# Designing an antibody against KorC

The target is the bacterial transcriptional repressor KorC: MIRPETLRPFAEDWQAPTVDEIKEVLELIRQRKGLSKPLSGVDVADLVGLPGERGSGKGTRTFRRWVSKTNPSPIAYGAWSILAHLAGFGAIWDADRD

The starting antibody Fv, numbered sequentially along each chain: VH: QVQLQQSDAELVKPGASVKISCKASGYILRNFDAHWVKQKPEQGLEWIGYIDPLYGTIKYNEKFKGKATLTADKSSSTAYMQLNSLTSEDSAVYFCKMNFGFYWGQGTTLTVSS VL: DIVMTQSQKFMSTSLGNRVSVTCKASQNVDEAVAWFQQKPGQSPKTLIYSATTRASGVPDRFTGSGSGTDFTLTINNVQSEDLAEYFCQQDYSNPWTFGGGTKLEIK

Structure prediction before any mutation:
């Protein structure tokens, strides 16, 4: 389901994931953590290092743009690479990983 | 893409043990977790348990504690399930599922025949 | 254990119709329900997770709905390749139990 071109180093023709691929990765993280509920925007912001609700709230707004139904913004490679790693795909930034 | 290849069908006698393997290919997956599911003919699906090799976490359905033992080899992206003290009630198709991309193995048919 | 009940074991329909497969949990499972499709002789395939979210690559004619205890998988514009058995599963609490399945036949 997750395309291999989303799981490679940025300089090696990396393609940003679709909204559906982001949601799948978040579900994989939820299952792996054994959580009953989906990760919140605050949870995602904390995982990838965006400002949380205690700060400006910019982190949760950024997340909402990545998964927007109507006009999604492409997720940044750094944030995506953290989520992909937490979901079990390993260190996608490391060309020597495999 | 990613494919999960399970070991071949087994025909064994009661009281024996069997070890079923599930290998991911297409990526090297050091941080996978694997679920195991039992399906008997004309019966539903039963969740057996899962293993997370990164954290060493293993969770079992209480019904299968002592029957199933889950292990994994991170370097080969392979999960294993050993079934002990086999009886005819253990005859079933066993599936592995790795959580990345919700991929299912092709199933391994186990037949326990006296 | 949380019991997942699919009250209809068999359903029959015609191409192009809409069908709904239901699943009832014995207690609240929030939205922690997945739907699987299993074609004859094949392994299951994930259709829906978190009650309403389609897995990547699943046609949009498959939709999931519900929360709490009552869940529905709806198949719009049924196609011949939808001949399969459909299962729900809760992943709210251990053990993660499945429904008994609903076999869909296409006339």
């Amino acid at each position: 389901m997750i395309r291999p071109e989303t799981l490679r180093p940025f300089a090696e023709d990396w393609q940003a994931p679709t909204v559906d691929e982001i949601k799948e990765v978040l579900e994989l993280i939820r299952q792996r953590k054994g959580l009953s509920k989906p990760l919140s925007g605050v949870d995602v912001a904390d995982l990838v290092g965006l400002p949380g609700e205690r700060g400006s709230g910019k982190g949760t707004r950024t997340f909402r743009r990545w998964v927007s139904k109507t006009n999604p913004s492409p997720i940044a490679y750094g944030a995506w690479s953290i989520l992909a790693h937490l979901a079990g795909f390993g260190a996608i930034w490391d060309a020597d990983r495999d | 893409q990613v494919q999960l290849q399970q070991s071949d069908a087994e025909l064994v006698k009661p009281g024996a043990s069997v070890k079923i393997s599930c290998k991911a290919s297409g990526y090297i997956l050091r941080n996978f977790d694997a679920h195991w599911v039992k399906q008997k003919p004309e019966q539903g699906l039963e969740w057996i348990g899962y293993i997370d090799p990164l954290y060493g976490t293993i969770k079992y359905n209480e019904k299968f504690k002592g029957k199933a033992t889950l292990t994994a080899d991170k370097s080969s992206s392979t999960a294993y399930m050993q079934l002990n003290s086999l009886t005819s009630e253990d005859s079933a198709v066993y599936f592995c599922k790795m959580n990345f991309g919700f991929y299912w193995g092709q199933g391994t048919t186990l037949t326990v025949s006296s | 254990d949380i019991v997942m009940t699919q009250s209809q074991k068999f359903m029959s329909t015609s191409l192009g119709n809409r069908v709904s497969v239901t699943c009832k949990a014995s207690q609240n499972v929030d939205e922690a329900v997945a739907w699987f499709q299993q074609k004859p002789g094949q392994s299951p395939k994930t259709l829906i997770y978190s009650a309403t979210t389609r897995a990547s690559g699943v046609p949009d004619r498959f939709t999931g709905s519900g929360s709490g205890t009552d869940f529905t998988l709806t198949i719009n514009n049924v196609q011949s390749e939808d001949l399969a058995e459909y299962f729900c599963q809760q992943d709210y609490s251990n053990p993660w139990t499945f429904g008994g399945g609903t076999k869909l036949e296409i006339k």

All structures and binding outcomes here are computed, not measured, and reflect how a model judged each variant's interface.

## Trial 1

VH phenylalanine 100 was changed to proline and VL alanine 32 to proline. Neither had known contacts, because the parent (the best design so far, here the starting Fv) could not be docked reliably.

The pair was predicted to be neutral and was not kept, although VH Pro100 settled against KorC Leu28, Gly88 and Phe89, and VL Pro32 against KorC Arg30.

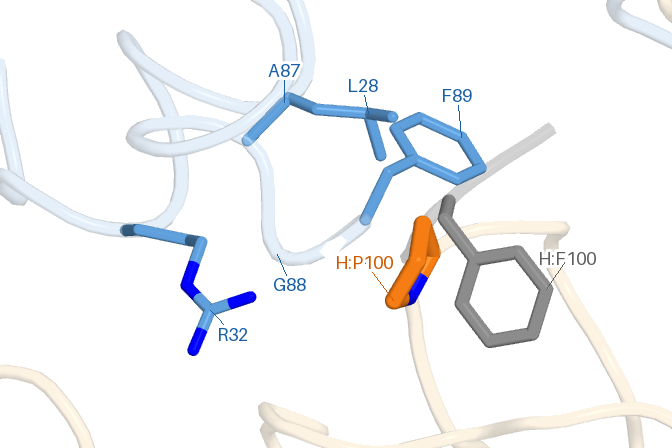
VH phenylalanine 100 to proline near KorC Leu28, Gly88 and Phe89, with the old side chain gray, the new one orange and target residues blue. The close-ups each come from a single predicted structure, whose polar contacts are dashed; the text counts only contacts that most of the models share.

## Trial 2

VH leucine 54 became aspartate and VL aspartate 91 became tyrosine, both without established contacts. Predicted to be deleterious, the changes were dropped. The binding mode remained uncertain, leaving no structural explanation.

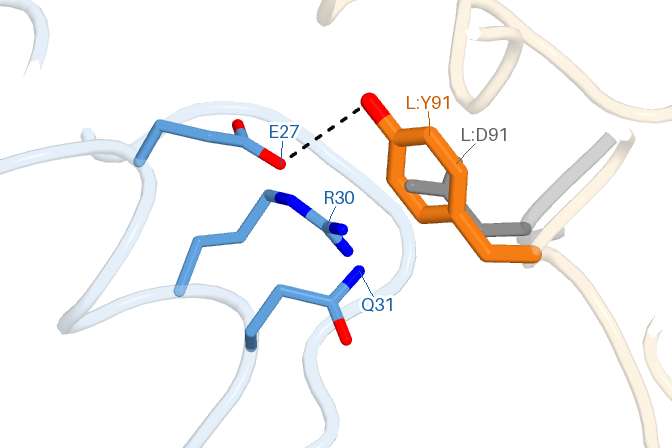
VL aspartate 91 to tyrosine, with KorC Glu27, Arg30 and Gln31.

## Trial 3

VH aspartate 33, in CDR-H1 and with no known partner, was changed to alanine. The predicted effect was neutral, and the parent stayed. Removing this charge alone did not settle the docking.

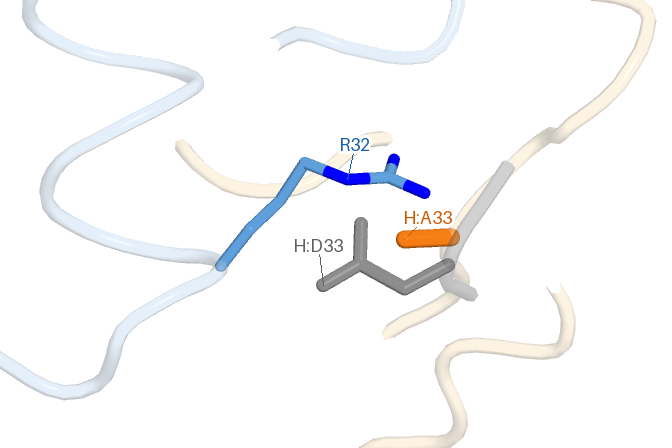
VH aspartate 33 to alanine, with KorC Arg32.

## Trial 4

VH tyrosine 103 and VL tyrosine 49, whose contacts were unknown, both became aspartate. This was predicted to destabilize the complex and was discarded. Losing aromatic surface may have hurt, but there was no dependable pose to check.

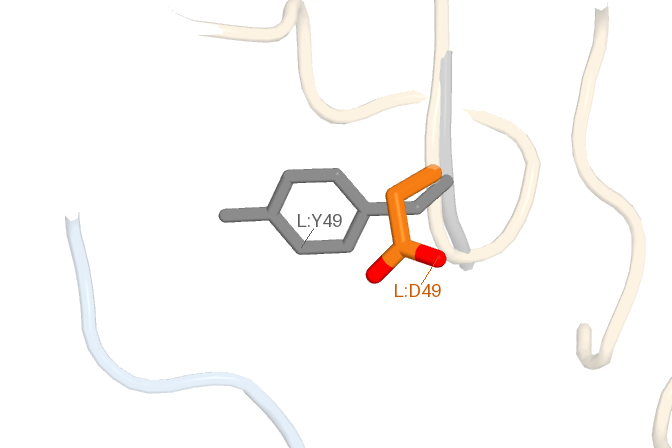
VL tyrosine 49 to aspartate, with no KorC residue close enough to draw.

## Trial 5

VH phenylalanine 100, still without defined contacts, was changed to tyrosine. The added hydroxyl was predicted to be neutral and left the docking unresolved, so the parent stood.

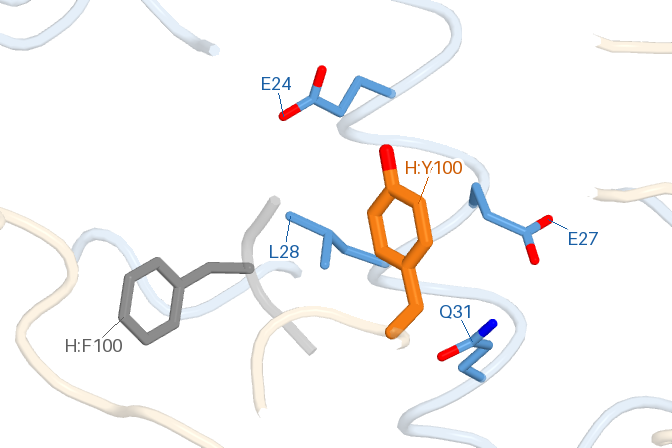
VH phenylalanine 100 to tyrosine, with KorC Glu24, Glu27, Leu28 and Gln31.

## Trial 6

Four residues with no established contacts changed together: VH aspartate 33 to alanine, VH leucine 54 to phenylalanine, VH glycine 101 to tyrosine and VL alanine 32 to proline.

The combination was predicted to be beneficial and became the parent. VH Phe54, in CDR-H2, packed against KorC His85. The others made only light contact: VH Ala33 with KorC Arg32, VH Tyr101 with KorC Glu27 and Gln31, and VL Pro32 with KorC Arg30 and Ser36. The new rings may have helped define a pose, though no single change can be credited.

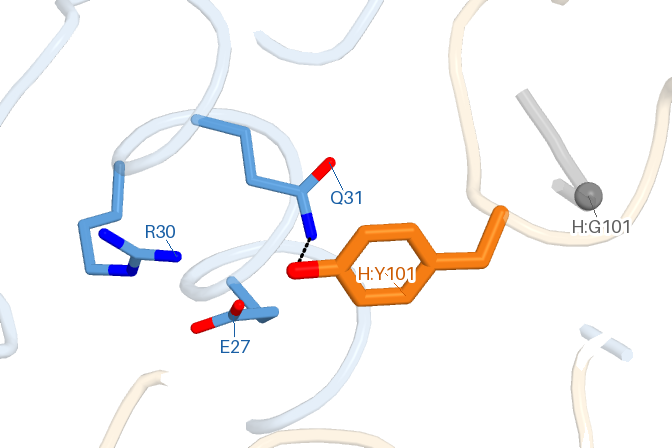
VH glycine 101 to tyrosine, with KorC Glu27, Arg30 and Gln31.

## Trial 7

VH phenylalanine 100, which now grazed KorC Glu24 and Leu28 from CDR-H3, was changed to proline. The prediction was neutral, and the change was not retained. Proline nestled against KorC Leu28, Gly88 and Phe89, but that closer fit was apparently insufficient by itself.

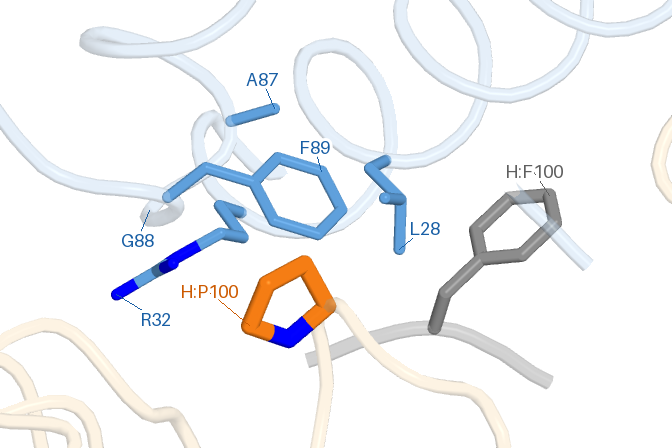
VH phenylalanine 100 to proline, with KorC Leu28, Gly88 and Phe89.

## Trial 8

VH asparagine 99 became leucine, and VH phenylalanine 100 became proline. The asparagine had brushed KorC Leu28, Gln31 and Arg32, and the phenylalanine KorC Glu24 and Leu28.

Together they were predicted to stabilize the complex greatly, and both were carried forward. VH Leu99 packed on KorC Leu28 and Arg32, while VH Pro100 covered KorC Leu28, Gly88 and Phe89. The VH Phe32 backbone gained a hydrogen bond to KorC Arg32, and VL Tyr49 met KorC Glu24.

Since proline alone had been predicted to be neutral, leucine made the difference, though it may need proline beside it. A nonpolar side chain probably suits KorC Leu28 and the hydrocarbon stretch of Arg32 better than an amide does.

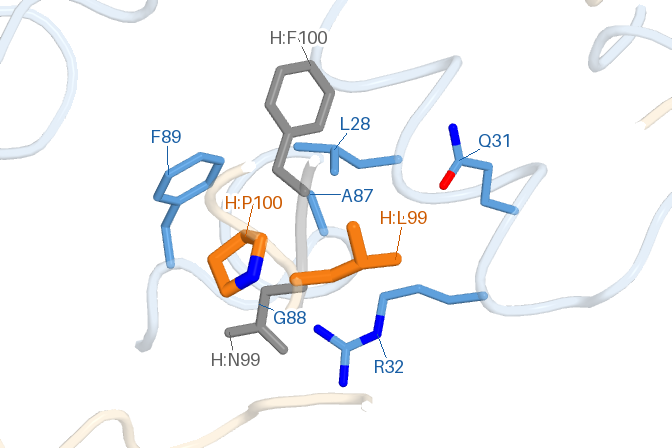
VH asparagine 99 to leucine and phenylalanine 100 to proline, with KorC Leu28, Arg32 and Phe89.

## Trial 9

VH tyrosine 50 was changed to glutamine, and VH leucine 99 and proline 100 both to glycine. The tyrosine had hydrogen-bonded to the KorC Arg32 backbone, and the other two had covered the patch around KorC Leu28.

The set was predicted to be deleterious and was abandoned. The pose shifted, leaving the glycines only glancing contact with KorC Leu28, and the glutamine with KorC Gln31. VH Phe54 and Tyr55 also lost packing. Glycine offers little surface and loosens a loop, which may have compounded the lost hydrogen bond.

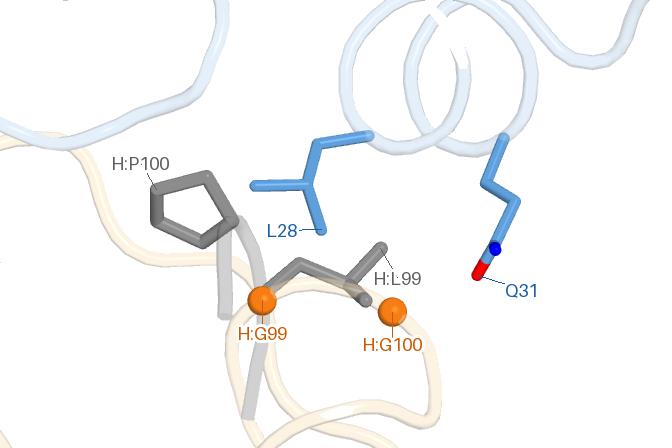
VH leucine 99 and proline 100 to glycine, with KorC Leu28 and Gln31.

## Trial 10

VH proline 100, seated on KorC Leu28, Gly88 and Phe89, went back to phenylalanine. VL proline 32, lightly touching KorC Arg30 and Ser36, became histidine.

A large destabilization was predicted, so the parent stayed. The histidine packed on KorC Arg30 and Pro38 and hydrogen-bonded to the Ser36 backbone, while the phenylalanine lay on KorC Glu27, Leu28 and Gln31. But the antibody moved, losing the bond from VH Phe32 to KorC Arg32. The larger rings may have made their contacts at the expense of the overall fit.

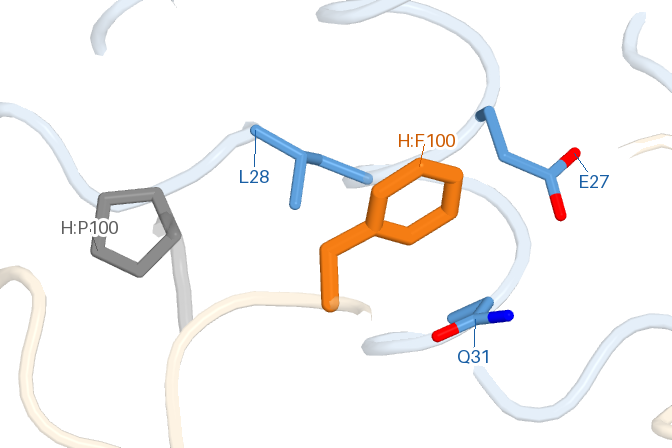
VH proline 100 to phenylalanine, with KorC Glu27, Leu28 and Gln31.

## Trial 11

VH tyrosine 55 was changed to arginine. Its ring had rested on KorC Arg32, Lys33 and Leu86, and it had hydrogen-bonded to the Leu86 backbone.

This was predicted to be deleterious and was not kept. Arginine bonded to the KorC Arg32 backbone but put a positive charge near KorC Lys33, and neighbouring VH Phe54 lost its packing on KorC His85 and Leu86. Repulsion and the missing ring probably both contributed.

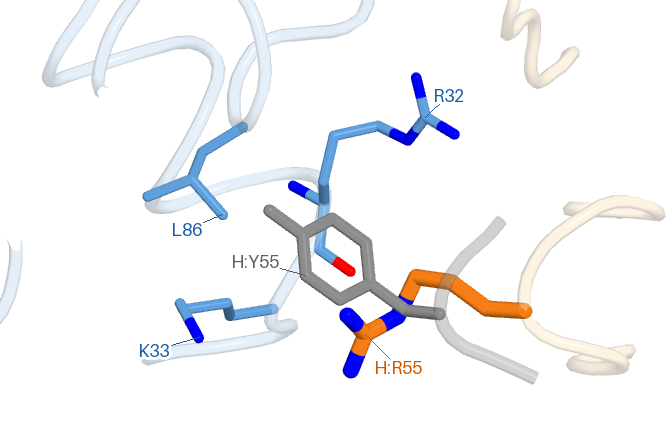
VH tyrosine 55 to arginine, with KorC Arg32, Lys33 and Leu86.

## Trial 12

VL tryptophan 96, in CDR-L3 and without persistent target contact, became tyrosine. The change was predicted to be beneficial, giving a new parent.

Tyrosine made no lasting contact either. Elsewhere, VH Tyr101 reached KorC Met1, VH Phe102 met KorC Glu24, and VL Asp30 formed a salt bridge with KorC Lys37. The effect seems indirect, perhaps because the smaller ring let nearby loops settle differently.

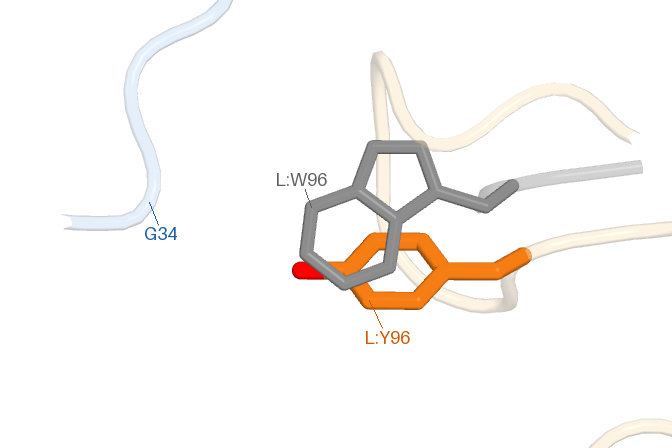
VL tryptophan 96 to tyrosine, with KorC Gly34.

## Trial 13

VH phenylalanine 32 and VH tyrosine 55 both became glutamate, and VL tyrosine 49 became histidine. The first had bonded through its backbone to KorC Arg32. The second had packed on KorC Arg32 and Lys33 and bonded to the Leu86 backbone. The third, a framework residue, had leaned on KorC Glu27.

The trio was predicted to be strongly deleterious and was discarded. Histidine kept its contact, but both glutamates only skimmed KorC Arg32, which also lost packing from VH Phe54 and Leu99. Opposite charge evidently did not substitute for a close fit around this arginine, although the three effects cannot be separated.

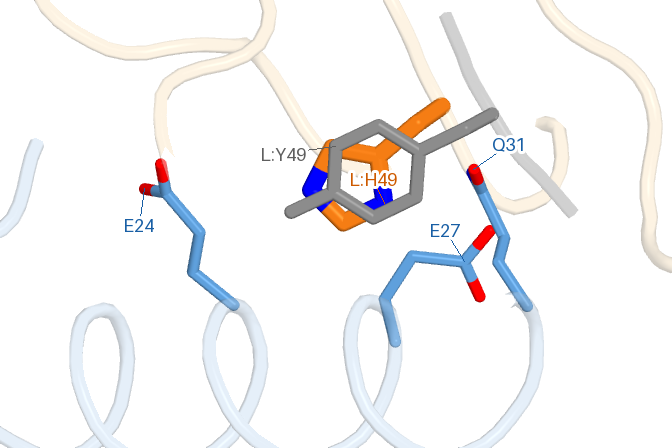
VL tyrosine 49 to histidine, with KorC Glu24, Glu27 and Gln31.

## Trial 14

In VH, proline 100 was changed to phenylalanine and tyrosine 101 to glutamate. Both had packed on KorC Phe89, with the proline also on Leu28 and the tyrosine on Met1. In VL, glutamate 31 became glycine and proline 32 became alanine; they had rested on KorC Pro38 and Ser36, respectively.

The changes were predicted to destabilize the complex severely, and none was kept. VH Phe100 held only KorC Leu28, VH Glu101 and VL Gly31 had no stable partners, and VL Ala32 made faint contact. Uncovering the hydrophobic KorC Met1 and Phe89 was a plausible part of the cost.

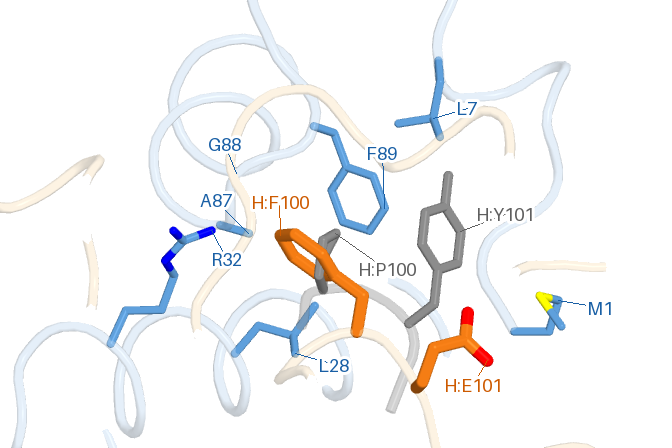
VH proline 100 to phenylalanine and tyrosine 101 to glutamate, with KorC Met1, Leu28 and Phe89.

## Trial 15

Three VL residues changed: glutamate 31 to threonine, threonine 53 to serine and alanine 55 to leucine. Only the glutamate had made steady contact, against KorC Pro38.

The prediction was beneficial, and this became the parent. VL Leu55 reached from CDR-L2 to pack on KorC Glu24, which VH Phe102 released. VL Thr31 grazed KorC Pro38, and VL Ser53 stayed clear. VH Arg30 also gained a hydrogen bond to the KorC Arg97 backbone. Leucine's longer reach may have helped, but it was not tested alone.

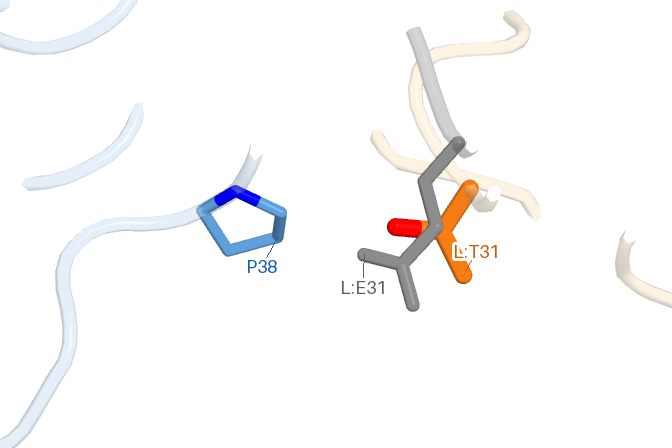
VL glutamate 31 to threonine, with KorC Pro38.

## Trial 16

VH arginine 30, hydrogen-bonded to the KorC Arg97 backbone, was changed to lysine. The swap was predicted to be neutral, so arginine remained. Lysine preserved that bond and also engaged KorC Asp98, suggesting that either long, positive side chain serves here.

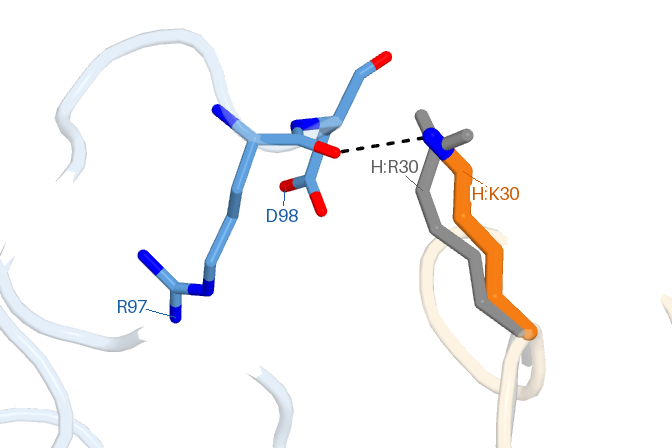
VH arginine 30 to lysine, with KorC Arg97 and Asp98.

## What KorC wants from a binder

The best design came from trial 15, with a confidently modelled interface and far better predicted binding than the start: VH: QVQLQQSDAELVKPGASVKISCKASGYILRNFAAHWVKQKPEQGLEWIGYIDPFYGTIKYNEKFKGKATLTADKSSSTAYMQLNSLTSEDSAVYFCKMLPYFYWGQGTTLTVSS VL: DIVMTQSQKFMSTSLGNRVSVTCKASQNVDTPVAWFQQKPGQSPKTLIYSATSRLSGVPDRFTGSGSGTDFTLTINNVQSEDLAEYFCQQDYSNPYTFGGGTKLEIK

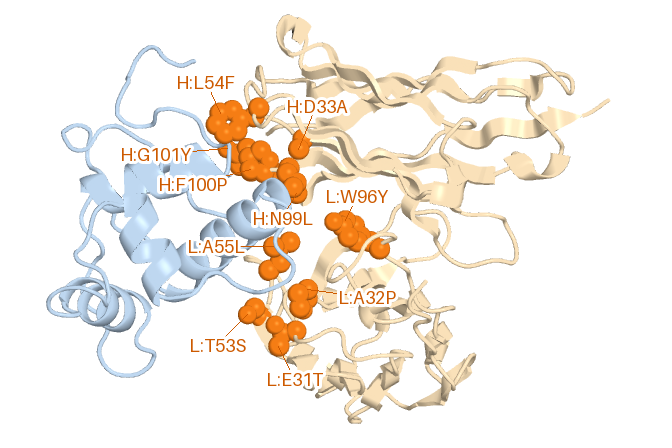
The final complex, with KorC pale blue, the antibody pale orange and side chains that differ from the start as orange spheres.

The predictions favor nonpolar cover for KorC Leu28, Gly88 and Phe89, supplied by VH Leu99 and compact Pro100 together. Aromatic VH Tyr101, Phe102 and Tyr103 extend that cover across KorC Phe89, Leu28 and Met1.

Around KorC Arg32, Lys33, His85 and Leu86, they favor rings at VH 54 and 55. In the final model, KorC Arg32 also hydrogen-bonds to the backbones of VH Asn31 and Phe32 and forms a salt bridge with VH Asp52. At the edge, VH 30 accepts arginine or lysine.

VL holds the helix bearing KorC Glu24, Glu27 and Arg30 through packing by Tyr49, Leu55 and Pro32, hydrogen bonds from Ser50 and Ser56, and a salt bridge from Asp91. Tyrosine is favored over tryptophan at VL 96, despite making no steady contact.

The predictions argue against arginine at VH 55. Less certainly, because these came in combinations, they disfavor glutamate in place of the VH aromatics, glycine at VH 99 and 100, and replacing the prolines at VH 100 and VL 32 once VH Leu99 is present.